# A nanobody against a glutaredoxin domain

The surface the binder covers on this target, a glutaredoxin domain-containing protein from Phaeomonas parva, comprises one face of a helix, the loop after it, a neighbouring strand and the end of the chain. Small hydrophobic side chains lie there among acidic ones. Every structure and binding effect described here is predicted, not measured.

Target sequence: MNSSSRTSSGTGRSHSDSATVSDAAAVIADTPVVVFSKSYCPYCRQAKATLESLGVHYAVVELDQVEGGRQMQREVAGIVGRSSVPAVFVGGNYVGGANDGGLGGVVPLARAGKLQGMLREAGAL

Starting nanobody: QVQLVESGGGLVQAGGSLRLSCAASGYTSSIAWMGWFRQAPGKEREGVAAMHIGVGVTLYADSVKGRFTISRDKGKNTVYLQMDSLKPEDTATYYCAAISSRRSFLSPDHWGQGTQVTVSS

The two are predicted to dock like this:
């Protein structure tokens, strides 16, 4: 991360700590399956139900309930380019939310039989 | 290279409380999650609660949400499981587990010896 990019430039208020890993990135990197969720969201319930129907062990971060959840949602948005929930990661890779169209999201991936392979590769099955 | 030592198990009446603790020692820098699993006689071992050590995010099985709380000492590799409103169904051997980065929760790297929790009706 930091070997050639440290620098920048004139914004260097944090000189040599520019390689700080965000809390969201740390959880994503350490966890076979994680869902960033809000507890009241119907699409988040759908994504969870899909994973549960496959017998998956997964982590849920309820952004409306955890300390620092707003900041963590911003961190996830910086990683994937949007702030919507659910945001699902398998093996460190963003797979979408519940149903994003095409093969985006856990519902269409499960329906097509592709999610199961991704889950096995990540060690979640 | 990692040792996990549990304590705090025992016999308690339904509705009561217990607090388990798990101290990790040895080469602990690779641990990403610490957590608790339980196994009742004749049943498969199941996850109960886990905490991401670097960030503090917590996970719970549905059967214990609202009743059990996982916590830790900051700066130490000790996690606790506060078990409130205990039910006879919570009777099991409780195991502390440590899970390295990217390791499946189905296959934790390190296990404690287990501590018995018995909830009488």
């Amino acid at each position: 991360m930091n070997s050639s990019s440290r620098t920048s430039s004139g914004t260097g208020r944090s000189h040599s700590d520019s390689a700080t890993v965000s809390d969201a990135a740390a959880v994503i990197a350490d966890t076979p399956v994680v869902v960033f969720s809000k507890s009241y969201c119907p699409y988040c319930r759908q994504a969870k139900a899909t994973l549960e129907s496959l017998g998956v062990h997964y982590a849920v971060v309820e952004l409306d309930q955890v300390e620092g959840g707003r900041q963590m949602q911003r961190e996830v948005a910086g990683i994937v380019g949007r702030s919507s929930v659910p945001a699902v990661f398998v093996g460190g890779n963003y797979v979408g939310g519940a149903n994003d169209g095409g093969l985006g999201g856990v519902v269409p991936l499960a329906r097509a039989g592709k999610l199961q392979g991704m889950l096995r590769e990540a060690g979640a099955l | 290279q990692v040792q996990l030592v549990e304590s705090g198990g025992g016999l308690v009446q339904a509705g009561g409380s217990l607090r388990l603790s798990c101290a990790a020692s040895g080469y602990t820098s690779s641990i990403a999650w610490m957590g608790w699993f339980r196994q009742a006689p004749g049943k498969e071992r199941e996850g109960v609660a886990a905490m991401h050590i670097g960030v503090g995010v917590t996970l719970y099985a549905d059967s214990v949400k609202g009743r059990f709380t996982i916590s830790r000492d900051k700066g130490k590799n000790t996690v606790y499981l506060q078990m409130d409103s205990l039910k006879p169904e919570d009777t099991a051997t409780y195991y502390c587990a440590a899970i390295s980065s990217r390791r499946s929760f189905l296959s934790p790297d390190h296990w404690g010896q287990g501590t018995q929790v018995t909830v009488s009706s």

Residues are numbered sequentially along each chain, without an antibody numbering scheme. Each step mutates the incumbent, the best binder so far, and is discarded unless it ranks higher.

## CDR3 and the end of the helix

Step 1 combines S101P and R102G. Binder S101 hydrogen-bonds to target D30, while R102 bonds to the backbone of target A29, D30 and G91. Were the binder to take on both, the predicted result would be a loss of binding. No reliable pose emerges. Proline removes a hydroxyl and glycine loosens the backbone, so either could disturb this polar anchor.

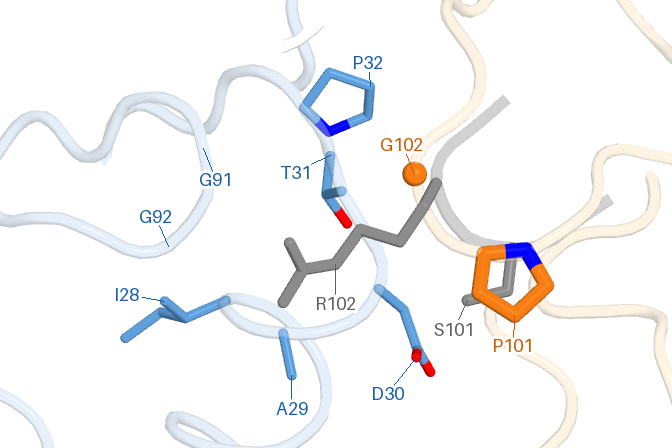
R102G and S101P near target A29, D30 and G91, with old side chains gray, new ones orange and target residues blue. Here and below, any dashes link polar atoms that lie close in one sampled model; the text goes by what most predictions agree on, which may be fewer bonds.

Step 2 pairs S104P with L106S. Binder S104 hydrogen-bonds to the backbone of target G123, and L106 rests against target H57. Once these mutations are made, the modelled interaction is undermined. The complex has no dependable arrangement, and the pair cannot tell us which mutation is responsible.

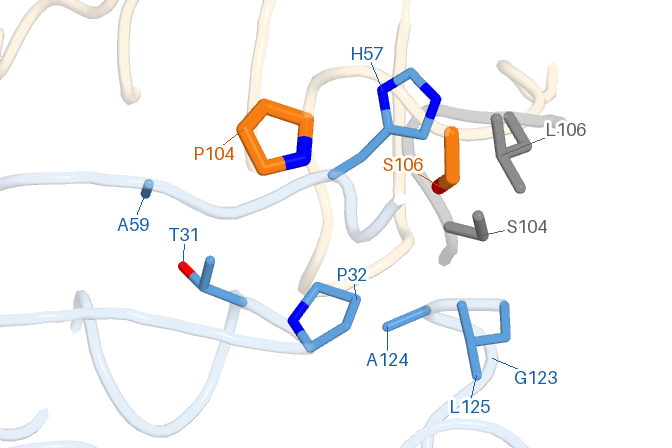
S104P and L106S near target H57 and G123, overlaid on the earlier pose.

## CDR2 and the hydrophobic patch

Step 3 joins V57L to L106S. Binder V57 touches target V61, and L106 lies on target H57. If the binder takes on this pair, its predicted engagement is greatly enhanced, and the variant becomes the incumbent.

The pose shifts. Binder L57 now reaches target V27, V61 and V66, binder L59 gains target V61, and S106 still meets target H57, although binder S104 loses its hydrogen bond. The longer leucine plausibly fills the hydrophobic space between helix and strand, but neither mutation is tested alone.

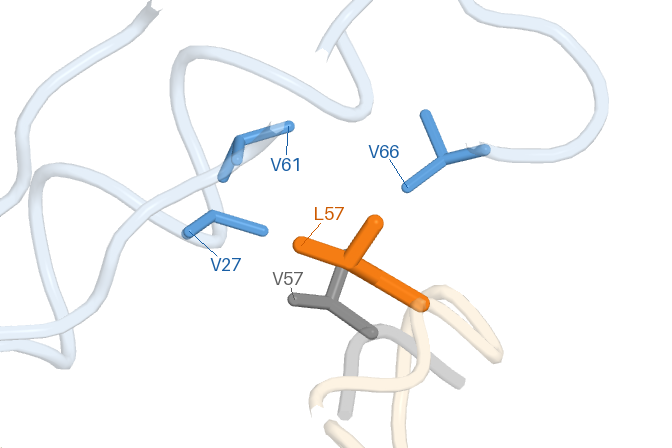
V57L with target V27, V61 and V66.

Step 4 introduces H52Y and L57I. Binder H52 lies against target A26 and V27 and hydrogen-bonds to D30, while L57 sits among the target's valines. Relative to the incumbent, computed binding deteriorates sharply. The model cannot place the binder with confidence. Tyrosine may be too long for the histidine's site, or isoleucine, which branches nearer the backbone, may fit the valines poorly.

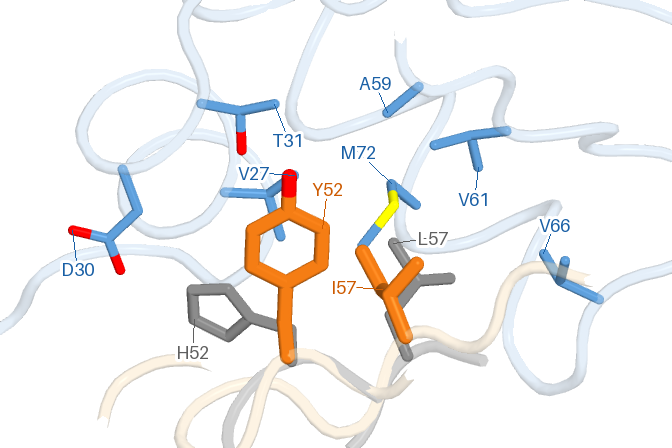
H52Y and L57I near target V27, D30, V61 and V66, overlaid on the earlier pose.

Step 5 makes L59S, R102L and R103H. Binder L59 covers target A59 and V61, R102 bonds to the backbone of target A29 and D30, and R103 grazes target D30 and P32. According to the structural model, these mutations greatly decrease binding. No convincing pose remains. Lost hydrophobic cover and lost positive charge near an aspartate are both possible causes.

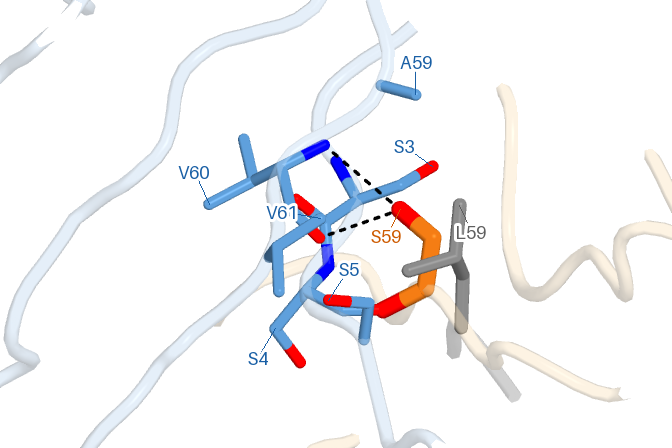
L59S near target A59, V60 and V61.

Step 6 changes only L57S, replacing the leucine that contacts target V27, V61 and V66. Computational scoring places it far below the incumbent, and the binder finds no settled position. This single mutation shows that the side chain matters in the model, probably because a small polar serine leaves the valines uncovered.

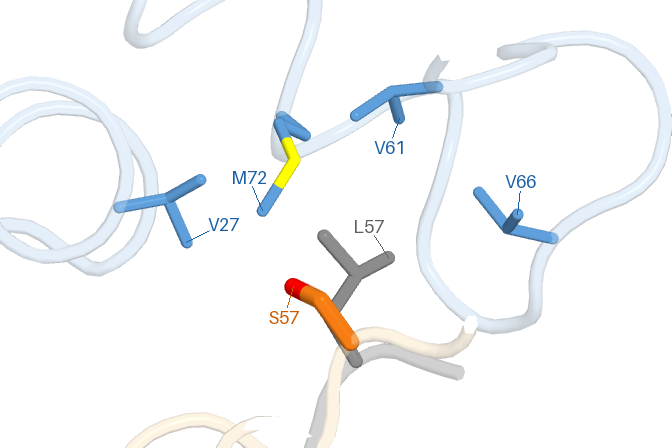
L57S near target V27, V61 and V66, overlaid on the earlier pose.

## The edges of the interface

Step 7 tests S104P alone. In the incumbent, binder S104 only brushes target P32, H57 and G123. Were the binder to take on this proline, the expected result would be a large loss of binding. The pose becomes uncertain. Since the serine makes so little contact, the likelier cause is proline's restricted backbone distorting CDR3, which could also account for step 2.

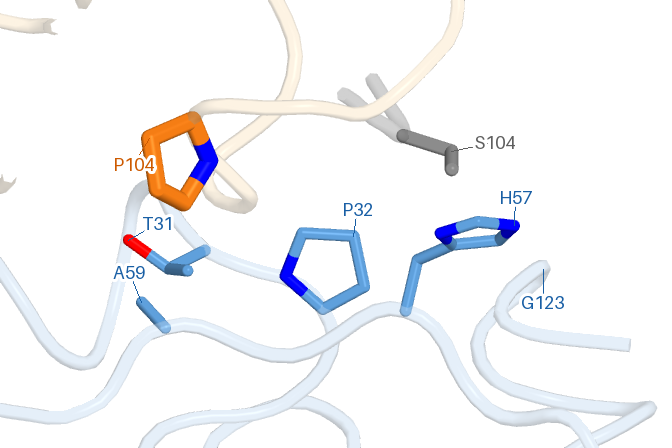
S104P near target P32, H57 and G123, overlaid on the earlier pose.

Step 8 is T58A, at a binder threonine that scarcely reaches target V66. Once it is made, the predicted interaction is strengthened, and T58A is carried forward. The pose shifts, but alanine has the same marginal contact, so the contacts do not explain the gain.

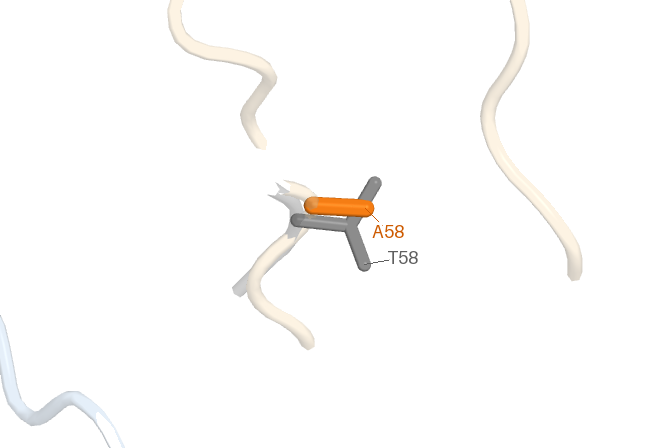
T58A, with no target residue close enough to be drawn.

Step 9 combines S101P, S104Q and F105L. Binder S101 hydrogen-bonds to target D30, S104 skims target P32, H57 and G123, and F105 has no steady partner. With all three, the binder's modelled engagement is enhanced, giving a new incumbent.

In the shifted pose, binder Q104 packs against target P32, H57 and A124 and hydrogen-bonds to the backbone of H57. P101 only grazes target D30, and L105 grazes target T31 and A59. Glutamine's reach and amide seem well suited to this site, though the credit belongs to the group. The hydrogen bond from binder S101 is evidently dispensable here.

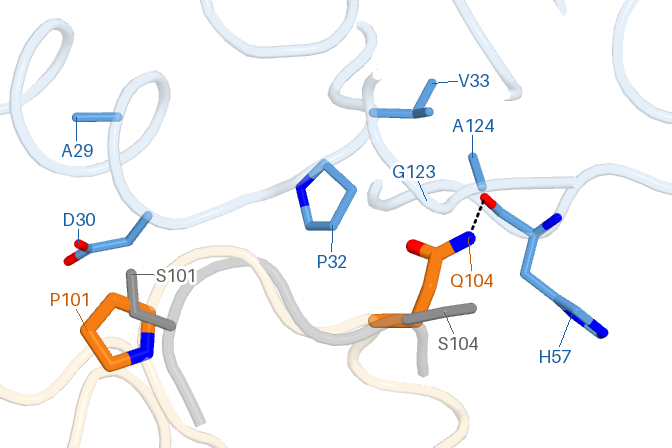
S104Q and S101P near target D30, P32, H57 and A124.

Step 10 brings I53D, R102S and S106G. Binder I53 has no steady target contact, R102 shares a backbone hydrogen bond with target D30, and S106 touches target H57. Against the incumbent, predicted binding deteriorates severely. No trustworthy pose is found. Adding an acid while removing an arginine may be unfavorable near the acidic helix, and glycine may loosen CDR3.

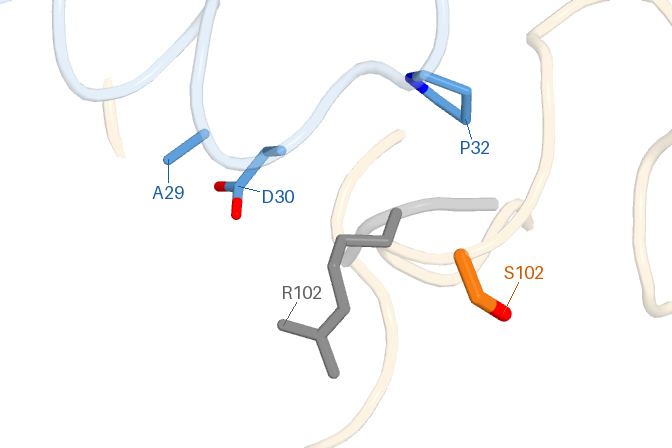
R102S near target A29, D30 and P32.

Step 11 makes A32K, L59Q and Q104F. Binder A32 contacts target D30, L59 contacts target V61, and Q104 holds its site at target P32, H57 and A124. According to the model, the combination decreases binding.

Binder K32 still meets target D30, Q59 packs on target A59 and bonds to the backbone of V60, and F104 lies along target P32, H57, Y58 and A59 without glutamine's hydrogen bond. As the pose shifts, binder W33 and P101 gain packing, but H52 loses target A26, L57 loses target V66, and R102 loses its backbone bond. The new contacts apparently fail to repay those surrendered.

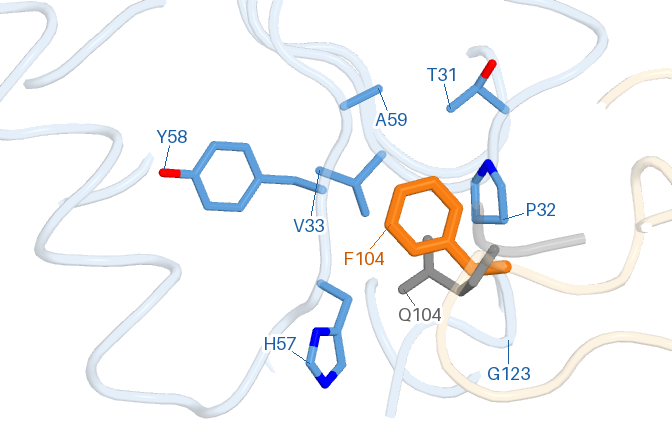
Q104F near target P32, H57, Y58 and A59.

## The helix face and adjoining loop

Step 12 pairs S29E with H52A. Binder S29 has no steady contact, whereas H52 packs against target A26, V27 and D30 and hydrogen-bonds to that aspartate. Scoring puts the pair's predicted binding far below the incumbent's. The binder adopts a different pose, with A52 faintly touching target V80 and G81 and E29 still unengaged. Losing the histidine anchor is the likelier cause, although the added charge may contribute.

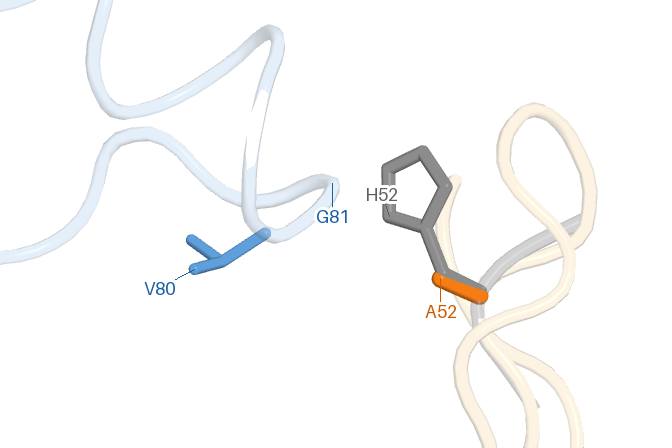
H52A near target V80 and G81, with the old binder overlaid on the new pose.

Step 13 introduces A32K, V55W and R103D. Binder A32 touches target D30, V55 sits on target D23 and V27, and R103 lightly contacts target D30 and P32. Were the binder to adopt all three, the computed result would be a large loss of binding. The model settles on no pose. Tryptophan may crowd the helix, and the new aspartate may repel target D30.

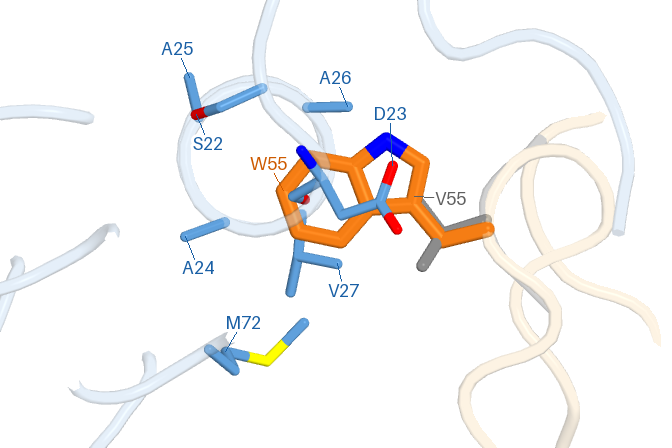
V55W near target D23, A26 and V27, overlaid on the earlier pose.

Step 14 makes R102W and R103L, replacing the arginine whose backbone bonds to target D30 and the one that grazes target D30 and P32. Once both are made, the predicted interaction is badly undermined, leaving no reliable pose. A backbone bond does not itself require arginine, so the cause may be lost charge or an altered loop shape.

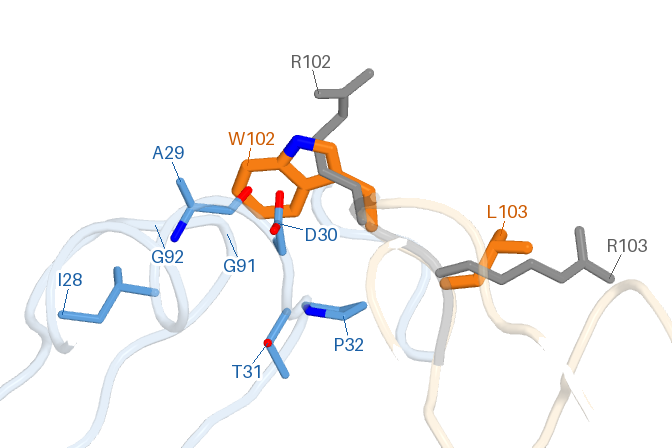
R102W and R103L near target A29, D30 and P32.

Step 15 combines I53L, R103G and Q104G. Binder I53 has no steady partner, R103 brushes target D30 and P32, and Q104 engages target P32, H57 and A124. If the binder takes these on, its engagement is expected to be severely impaired. Its placement becomes uncertain. Adjacent glycines remove the glutamine's contacts and a positive charge, and probably make CDR3 too flexible.

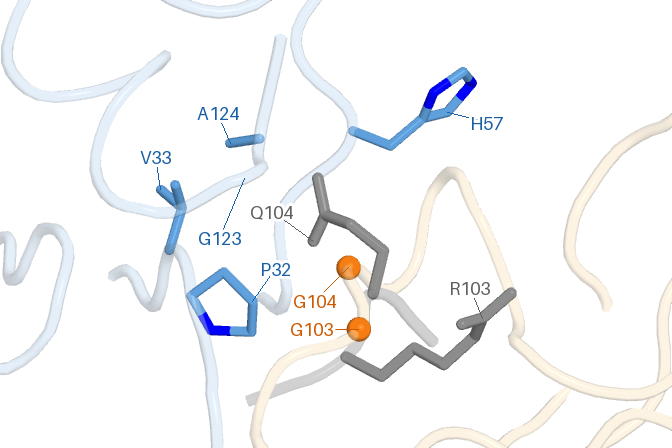
Q104G and R103G near target P32, H57 and A124.

Step 16 pairs H52A with L57K. Binder H52 grips the target helix at A26, V27 and D30, and L57 covers target V27, V61 and V66. Relative to the incumbent, modelled binding deteriorates steeply, with no credible pose. Alanine cannot supply the histidine's hydrogen bond, and lysine brings charge to a hydrophobic patch, so either could be responsible.

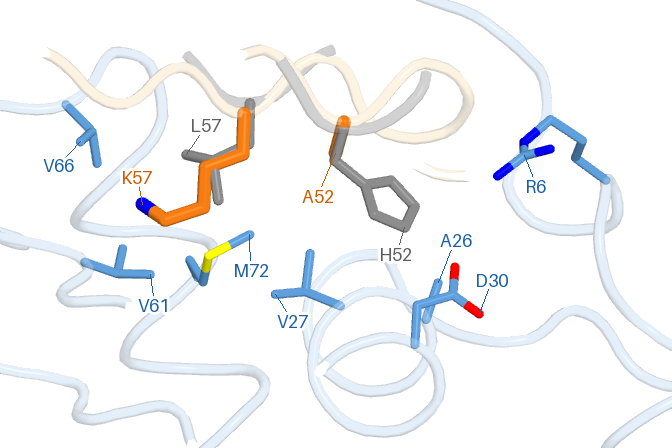
H52A and L57K near target V27, D30, V61 and V66, overlaid on the earlier pose.

## The whole interface

The best design comes from step 9 and carries V57L, T58A, S101P, S104Q, F105L and L106S. Its predicted binding is far better than the starting nanobody's, and its interface is modelled with confidence.

Final nanobody: QVQLVESGGGLVQAGGSLRLSCAASGYTSSIAWMGWFRQAPGKEREGVAAMHIGVGLALYADSVKGRFTISRDKGKNTVYLQMDSLKPEDTATYYCAAISPRRQLSSPDHWGQGTQVTVSS

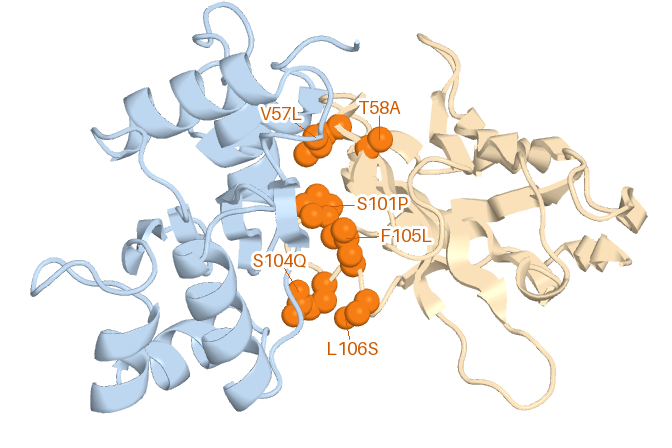
The final complex, with the target pale blue, the binder pale orange and side chains that differ from the start as orange spheres.

The predictions favor aliphatic cover for target V27, V61 and V66, supplied by leucine at binder position 57 and flanked by binder V55 and L59. Around target D30, they favor histidine at binder position 52 and the backbone bond from R102, with binder A32 packing alongside and W33 hydrogen-bonding to target T31. At target P32, H57 and A124, glutamine at binder position 104 offers both packing and a hydrogen bond, with binder S106 nearby.

The clearest things to avoid are serine at binder position 57 and proline at 104, each unfavorable alone. Every variant that replaces binder H52, L59, R102 or R103 also fares worse, but always alongside other mutations, so the case for keeping each is less certain.